# Reading a minibinder interface against lambda protein D

The target was head decoration protein D of bacteriophage lambda: MYWKKETYKTDMEILATEANLVTFSGTVKSANITPDEHGRKYVTAGSLMDATGVVVTVNGDALTGTPVGILYKTVDVTKGDMPCSLVVEGYLRADRVLAGLSDKVVSAIKSALPNIKFR

The starting design was a 94-residue minibinder: DEEDDEEDKYMSEEFLQRLRNAITSSLDILEKKLKGDGDDSDEELDQIEEFLNNADRELRYLYRAAGGANADLFEEVFQRVQQVIRLLQERRAQ

Co-folded model of the target and the binder:
């Protein structure tokens, strides 16, 4: 058995299963992230990310941009832009990623990310 | 081979160029950070390690799927990942 220590340190926070997981490298931009009460800037696992490293959010029944992947692990961008891993294929938990979203928003997400299954 | 359609989406020249550019950009950020002042916390270094672990796994998956095609591109990116891993190890040793 060789090097797989990231599985030990993190639970399957947004994963329904590890089967068929494909992630690609991306960057999380720090500029538009609001600091928390301790001055830290976090982008949480499960966030939708566009191709430029900006978080895609919801405005009414629409997305604010075009997601290219879903953030695999929470990223701390307090000190500036940071590399990240974006899920582009795999099985994610619907209750962790899609909770509270309208059917129109969920359909938009599934259309933009057709290789992600939500369970 | 009934699975050609899914593997072909990851083997196009356009996809491979995007992969190279994205990973290289990420590694350039990390290289500058790891060569800098060295005020990174253990948590920040763990985040970098987690990214590098995921990148290595992603590249190994794509390398196998390519069946030997584009070996020069994959070797180039693997060497860059290993270079940044060495910088991380050196930073942790300080």
């Amino acid at each position: 058995m060789y090097w797989k220590k990231e599985t030990y340190k993190t639970d399957m926070e947004i994963l329904a299963t590890e089967a068929n997981l494909v992630t690609f490298s991306g960057t999380v931009k720090s500029a538009n992230i609001t600091p928390d009460e301790h001055g830290r800037k976090y982008v949480t696992a499960g966030s939708l990310m566009d191709a430029t490293g900006v978080v895609v959010t919801v405005n009414g029944d629409a997305l604010t941009g075009t997601p290219v992947g879903i953030l695999y692990k929470t990223v701390d961008v307090t000190k500036g832009d940071m590399p990240c891993s974006l899920v582009v294929e795999g099985y994610l938990r619907a209750d962790r990623v899609l909770a509270g979203l309208s059917d129109k928003v969920v359909s938009a997400i599934k259309s933009a990310l057709p290789n992600i299954k939500f369970r | 081979d009934e699975e050609d359609d899914e593997e072909d989406k990851y083997m196009s020249e356009e996809f491979l160029q995007r992969l190279r550019n994205a990973i290289t950009s990420s590694l350039d950020i990390l290289e500058k950070k790891l060569k800098g002042d060295g005020d990174d916390s253990d948590e920040e270094l763990d985040q970098i390690e987690e990214f590098l672990n995921n990148a290595d796994r992603e590249l190994r998956y794509l390398y196998r799927a390519a069946g030997g095609a584009n070996a020069d591109l994959f070797e180039e990116v693997f060497q860059r990942v290993q270079q940044v891993i060495r910088l991380l190890q050196e930073r942790r040793a300080q």

The binder's second and third helices lay against the target's strand residues T23 to G26 and M82 to C84, a site offering both greasy side chains and backbone groups for hydrogen bonding. Every structure and binding effect described here was computed, not measured. Each mutant was built on and compared with the working design, the best up to that point.

## 1. Position 47

Q to M at position 47 was expected to weaken binding. In helix 3, glutamine had touched the target's V75 and hydrogen-bonded to its D76 backbone, a bond methionine's side chain cannot donate. The mutant had no reliable pose and was dropped.

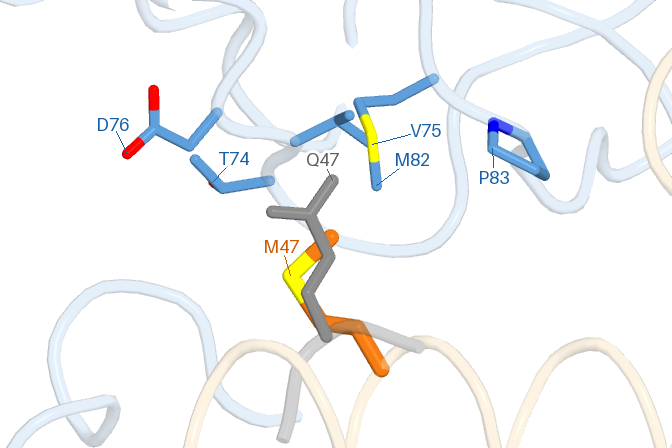
Q47M near the target's V75 and D76, with the old side chain gray, the new one orange and target residues blue. In every panel, a dashed line is a polar contact in that particular model; the text follows the consensus of the predictions, so the two can differ.

## 2. Positions 15 and 29

The predicted effect of F to R at position 15 and I to A at position 29 was much weaker binding. These helix 2 residues had rested on the target's F24 and P83, respectively. Charging one and trimming the other may have cost hydrophobic contact, though no dependable pose emerged.

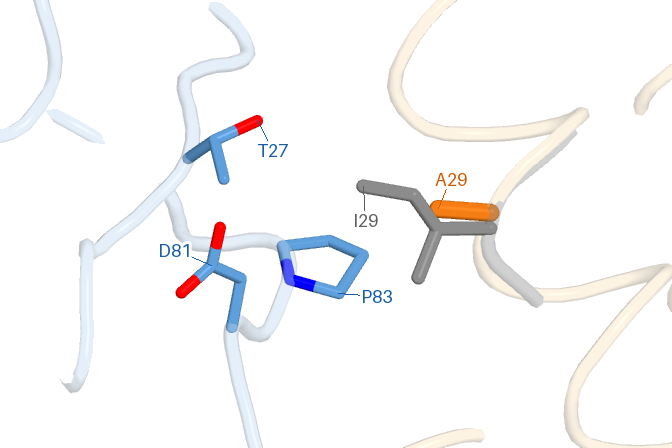
I29A laid onto the earlier pose, near the target's D81 and P83.

## 3. Positions 39 and 53

With D to N at position 39 and N to Q at position 53, the binder was expected to bind about as tightly. Loop residue 39 still bonded to the target's K79 through its backbone, which needs no side-chain charge. Residue 53 stayed off the interface. Neither mutation was kept.

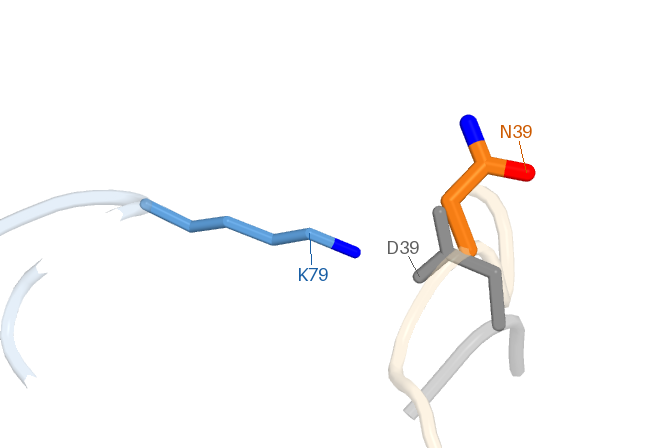
D39N beside the target's K79.

## 4. Position 26

S to M at position 26 was predicted to reduce affinity. This helix 2 serine had hydrogen-bonded to the target's G26 backbone and touched its P83. Methionine adds length and lacks a hydroxyl, which may explain why no convincing pose was found.

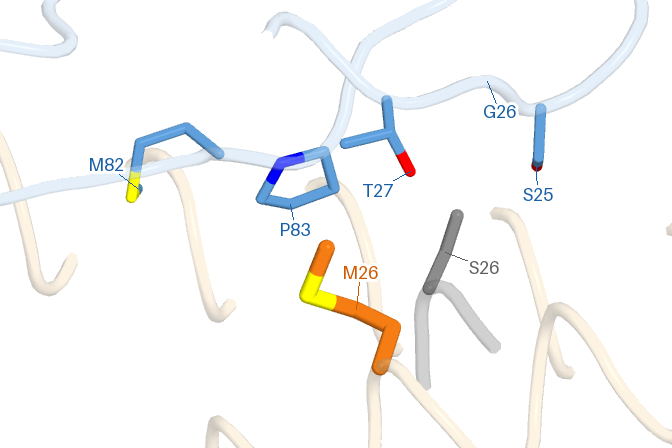
S26M near the target's G26 and P83.

## 5. Positions 22 and 61

Mutating A to S at position 22 and Y to D at position 61 left predicted binding about the same. The new serine hydrogen-bonded to the target's S25, which alanine had only grazed, while residue 61 made no lasting contact either way. Such bonds may merely replace bonds to water. The working design stood.

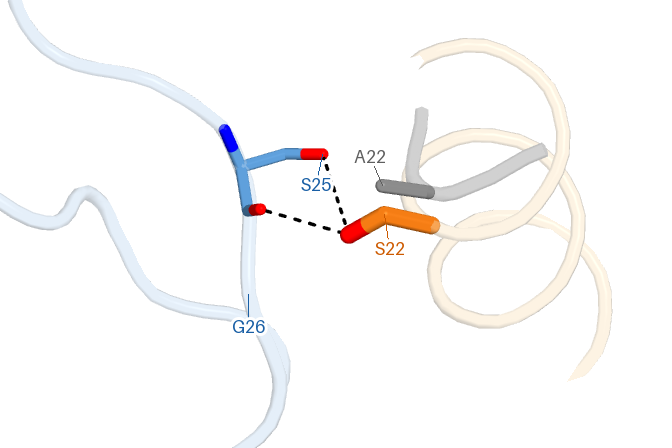
A22S beside the target's S25 and G26.

## 6. Position 15

F to I at position 15 was predicted to make binding stronger. Isoleucine gave up phenylalanine's contact with the target's F24, but the binder's R18 and Y61 now met that ring. The smaller residue perhaps let them settle there, outweighing lost bonds to the target's E89. This became the working design.

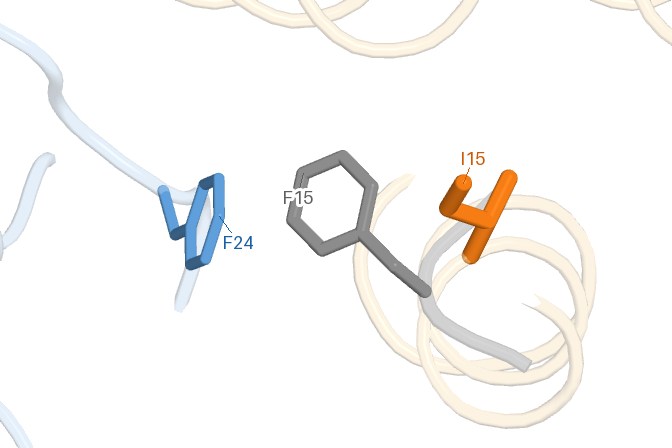
F15I with the target's F24.

## 7. Positions 7 and 58

E to F at position 7 with E to Q at position 58 strengthened predicted binding. The pose shifted, and residue 7 in helix 1, previously free, joined the binder's L19 against the target's F24. Q58 kept glutamate's contact with that ring and its bond to the target's S25 backbone. More hydrophobic cover and less charge plausibly suited this patch. Both mutations were carried forward.

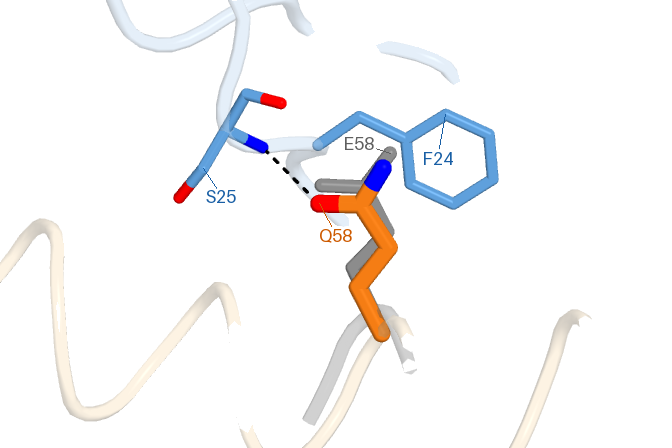
E58Q near the target's F24 and S25, with the old binder laid onto the new pose.

## 8. Positions 50 and 51

With E to A at position 50 and F to M at position 51, the binder was expected to bind far less tightly. No reliable pose remained. E50 had only brushed the target's K73, whereas F51 lay across its S25 and P83, so losing that flat ring was the likelier cause.

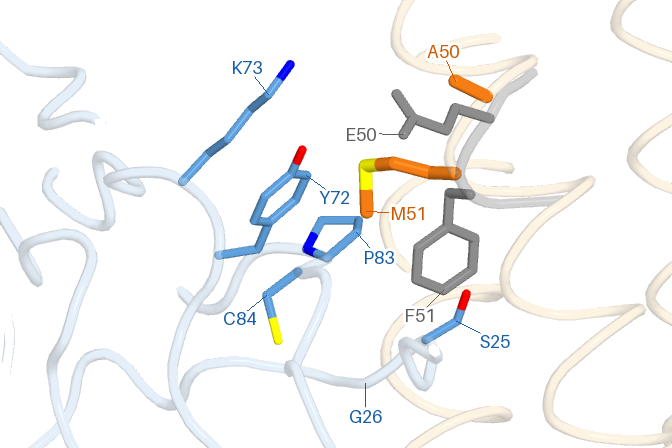
F51M and E50A laid onto the earlier pose, near the target's S25, K73 and P83.

## 9. Positions 7 and 26

F to Y at position 7 with S to D at position 26 sharply reduced predicted affinity, leaving no trustworthy pose. F7 had touched the target's F24, and the serine had bonded to its G26 and T27. Aspartate may have been too large and charged for that snug spot.

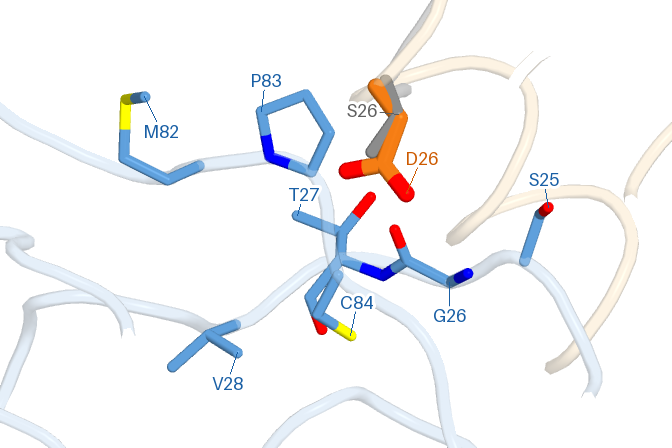
S26D laid onto the earlier pose, near the target's G26, T27 and P83.

## 10. Positions 7 and 18

Mutating F to Y at position 7 and R to K at position 18 roughly preserved predicted binding. In a shifted pose, tyrosine still met the target's F24, while lysine kept arginine's contact with the target's A51 but not T52. That pointed to aspartate as the previous mutant's problem. Neither mutation was adopted.

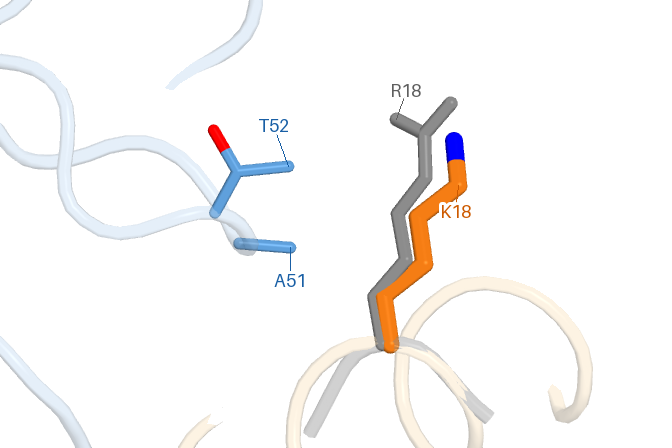
R18K beside the target's A51 and T52.

## 11. Positions 19 and 55

L to F at position 19 with A to F at position 55 was expected to weaken binding greatly. The binder docked differently: residue 19 left the target's F24 and A51, and residue 55 pressed against the target's S25 instead of bonding to it through the backbone. The added bulk probably did not fit.

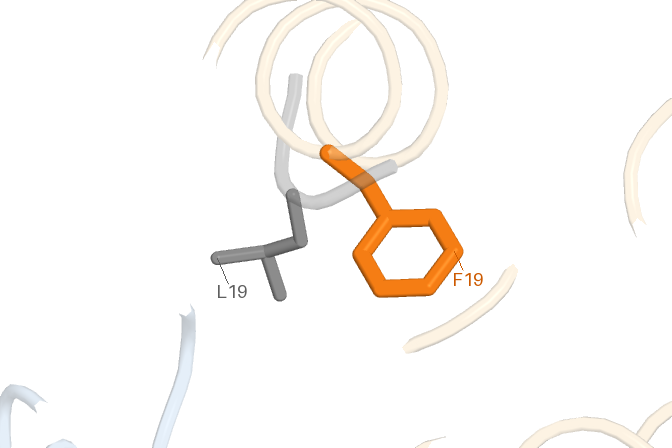
L19F, with the old binder laid onto the new pose.

## 12. Positions 16 and 18

The predicted effect of L to M at position 16 and R to A at position 18 was stronger binding. Residue 16 had no steady target contact before or after, and alanine still touched the target's A51 while losing T52. The contacts did not explain the gain. Both mutations entered the working design.

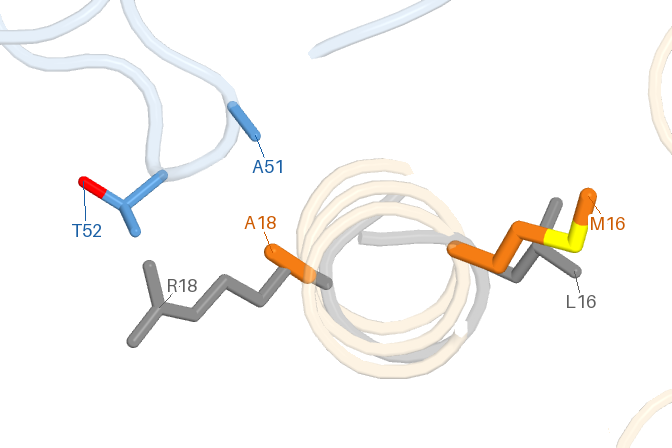
R18A and L16M, with the target's A51 and T52.

## 13. Position 26

With S to T at position 26, the binder was expected to bind far less tightly. Threonine kept a bond to the target's T27 and contact with its P83, but lost the bond to its G26 backbone as the pose shifted. Even one extra methyl group seemed too much.

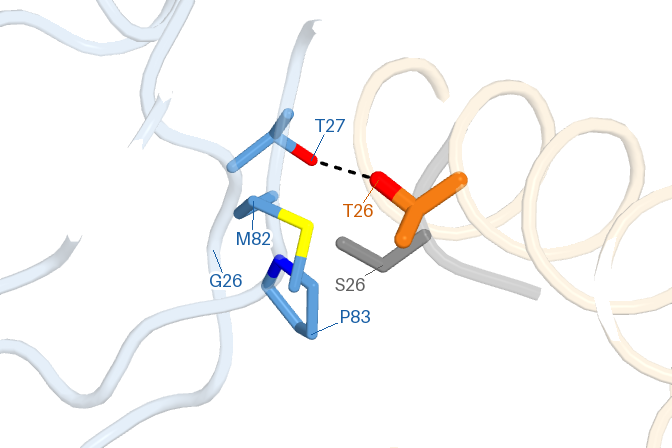
T replacing S at position 26, near the target's G26, T27 and P83.

## 14. Position 26

S to H at position 26 was predicted to cut affinity steeply, and gave no credible pose. Histidine can hydrogen-bond, but its ring probably could not fit where serine met the target's G26 and T27.

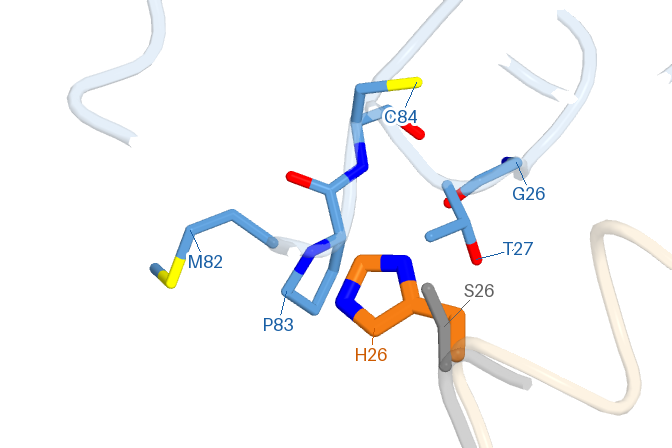
S26H laid onto the earlier pose, near the target's G26, T27 and P83.

## 15. Positions 6 and 55

Mutating E to M at position 6 and A to I at position 55 greatly diminished predicted binding. In a different pose, the previously free residue 6 grazed the target's V22. Isoleucine only skimmed the target's S25 and S85, losing alanine's backbone bond to S25, perhaps because its branched side chain prevented close approach.

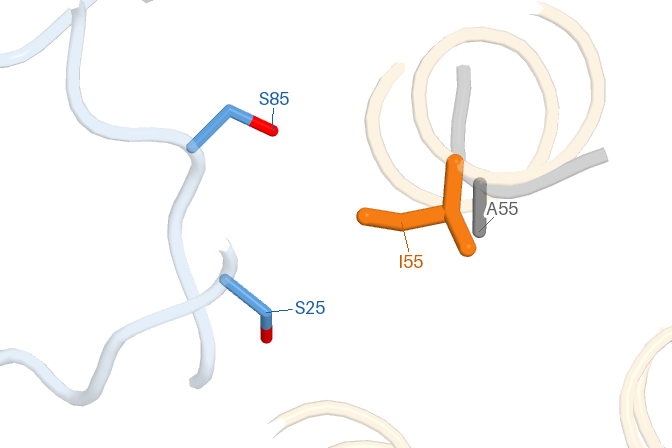
A55I near the target's S25 and S85, with the old binder laid onto the new pose.

## 16. Position 6

E to M at position 6 alone was expected to leave binding about unchanged. Methionine reached the target's N115, where glutamate had made no steady contact, but was not kept. This implicated isoleucine at position 55 in the previous loss.

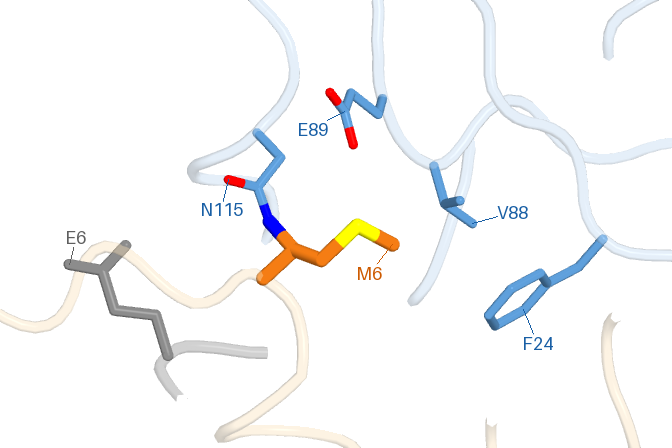
E6M near the target's N115, with the old binder laid onto the new pose.

## 17. Positions 51 and 55

F to G at position 51 with A to R at position 55 was predicted to make binding much weaker, and no dependable pose emerged. Glycine removed the ring covering the target's S25 and P83, while arginine added bulk beside that same serine. Either could have been responsible.

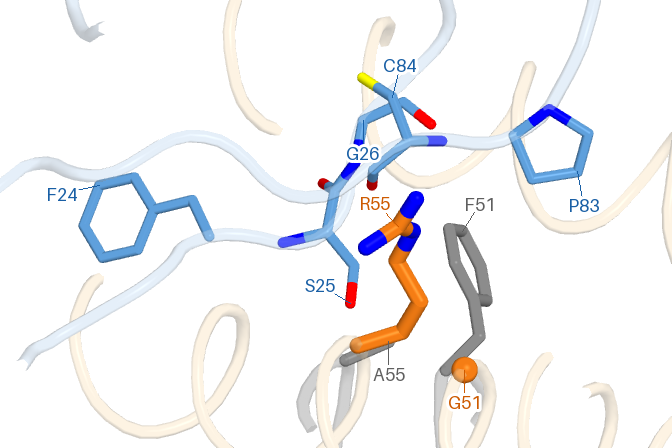
F51G and A55R laid onto the earlier pose, near the target's S25 and P83.

## 18. Positions 23 and 54

With I to A at position 23 and N to Y at position 54, the binder was expected to bind far less tightly. There was no reliable pose. I23 had only brushed the target's S25, but N54 had hydrogen-bonded to its T23 and S25, a network tyrosine probably could not reproduce.

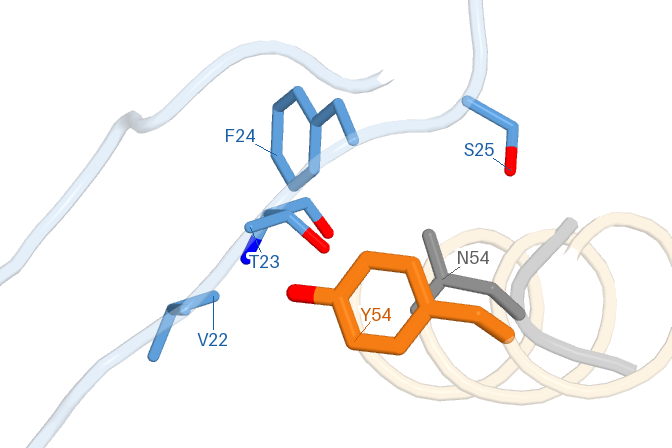
N54Y laid onto the earlier pose, near the target's T23 and S25.

## 19. Positions 22 and 47

A to L at position 22 with Q to V at position 47 strongly reduced predicted affinity. As the pose shifted, leucine reached the target's A51, V68 and L86 but lost alanine's backbone bond to its T27. Residue 47 moved from the target's W3 to P83. The extra hydrophobic contact apparently could not repay the displacement.

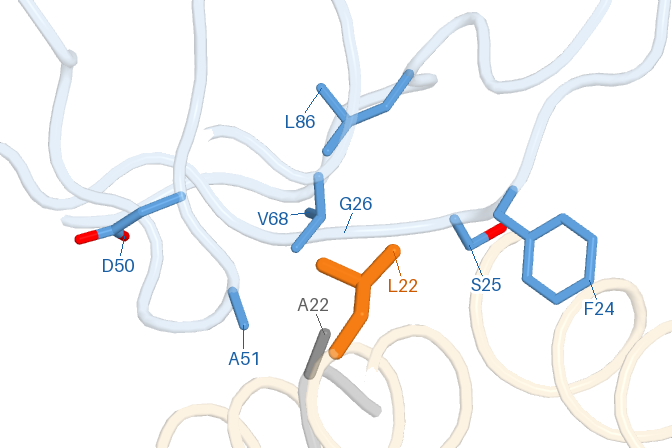
A22L near the target's G26, A51, V68 and L86, with the old binder laid onto the new pose.

## What this target wants

The best design was mutant 12, carrying E7F, F15I, L16M, R18A and E58Q: DEEDDEFDKYMSEEIMQALRNAITSSLDILEKKLKGDGDDSDEELDQIEEFLNNADRQLRYLYRAAGGANADLFEEVFQRVQQVIRLLQERRAQ

Its modelled interface was confident, and it was predicted to bind far better than the start.

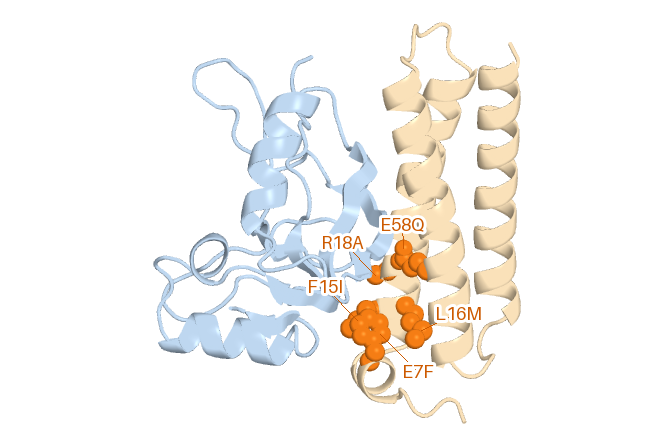
The final complex, with the target pale blue, the binder pale orange and mutated side chains as orange spheres.

The predictions favored hydrophobic cover for the target's F24, supplied by the binder's F7, L19, Y61 and L62, with neutral Q58 alongside. Position 15 did better with isoleucine than phenylalanine, and position 18 needed no long, charged side chain. The binder's L30 and aromatic F51 covered the target's P83, while glutamine was the preferred residue tried at position 47.

Along the target's T23 to T27, the predictions favored small or hydrogen-bonding binder residues: alanine or serine at 22, serine at 26, asparagine at 54 and alanine at 55. The clearest things to avoid were anything larger than serine at 26 and, on evidence from paired mutations, added bulk at 22, 54 or 55 and loss of the ring at 51.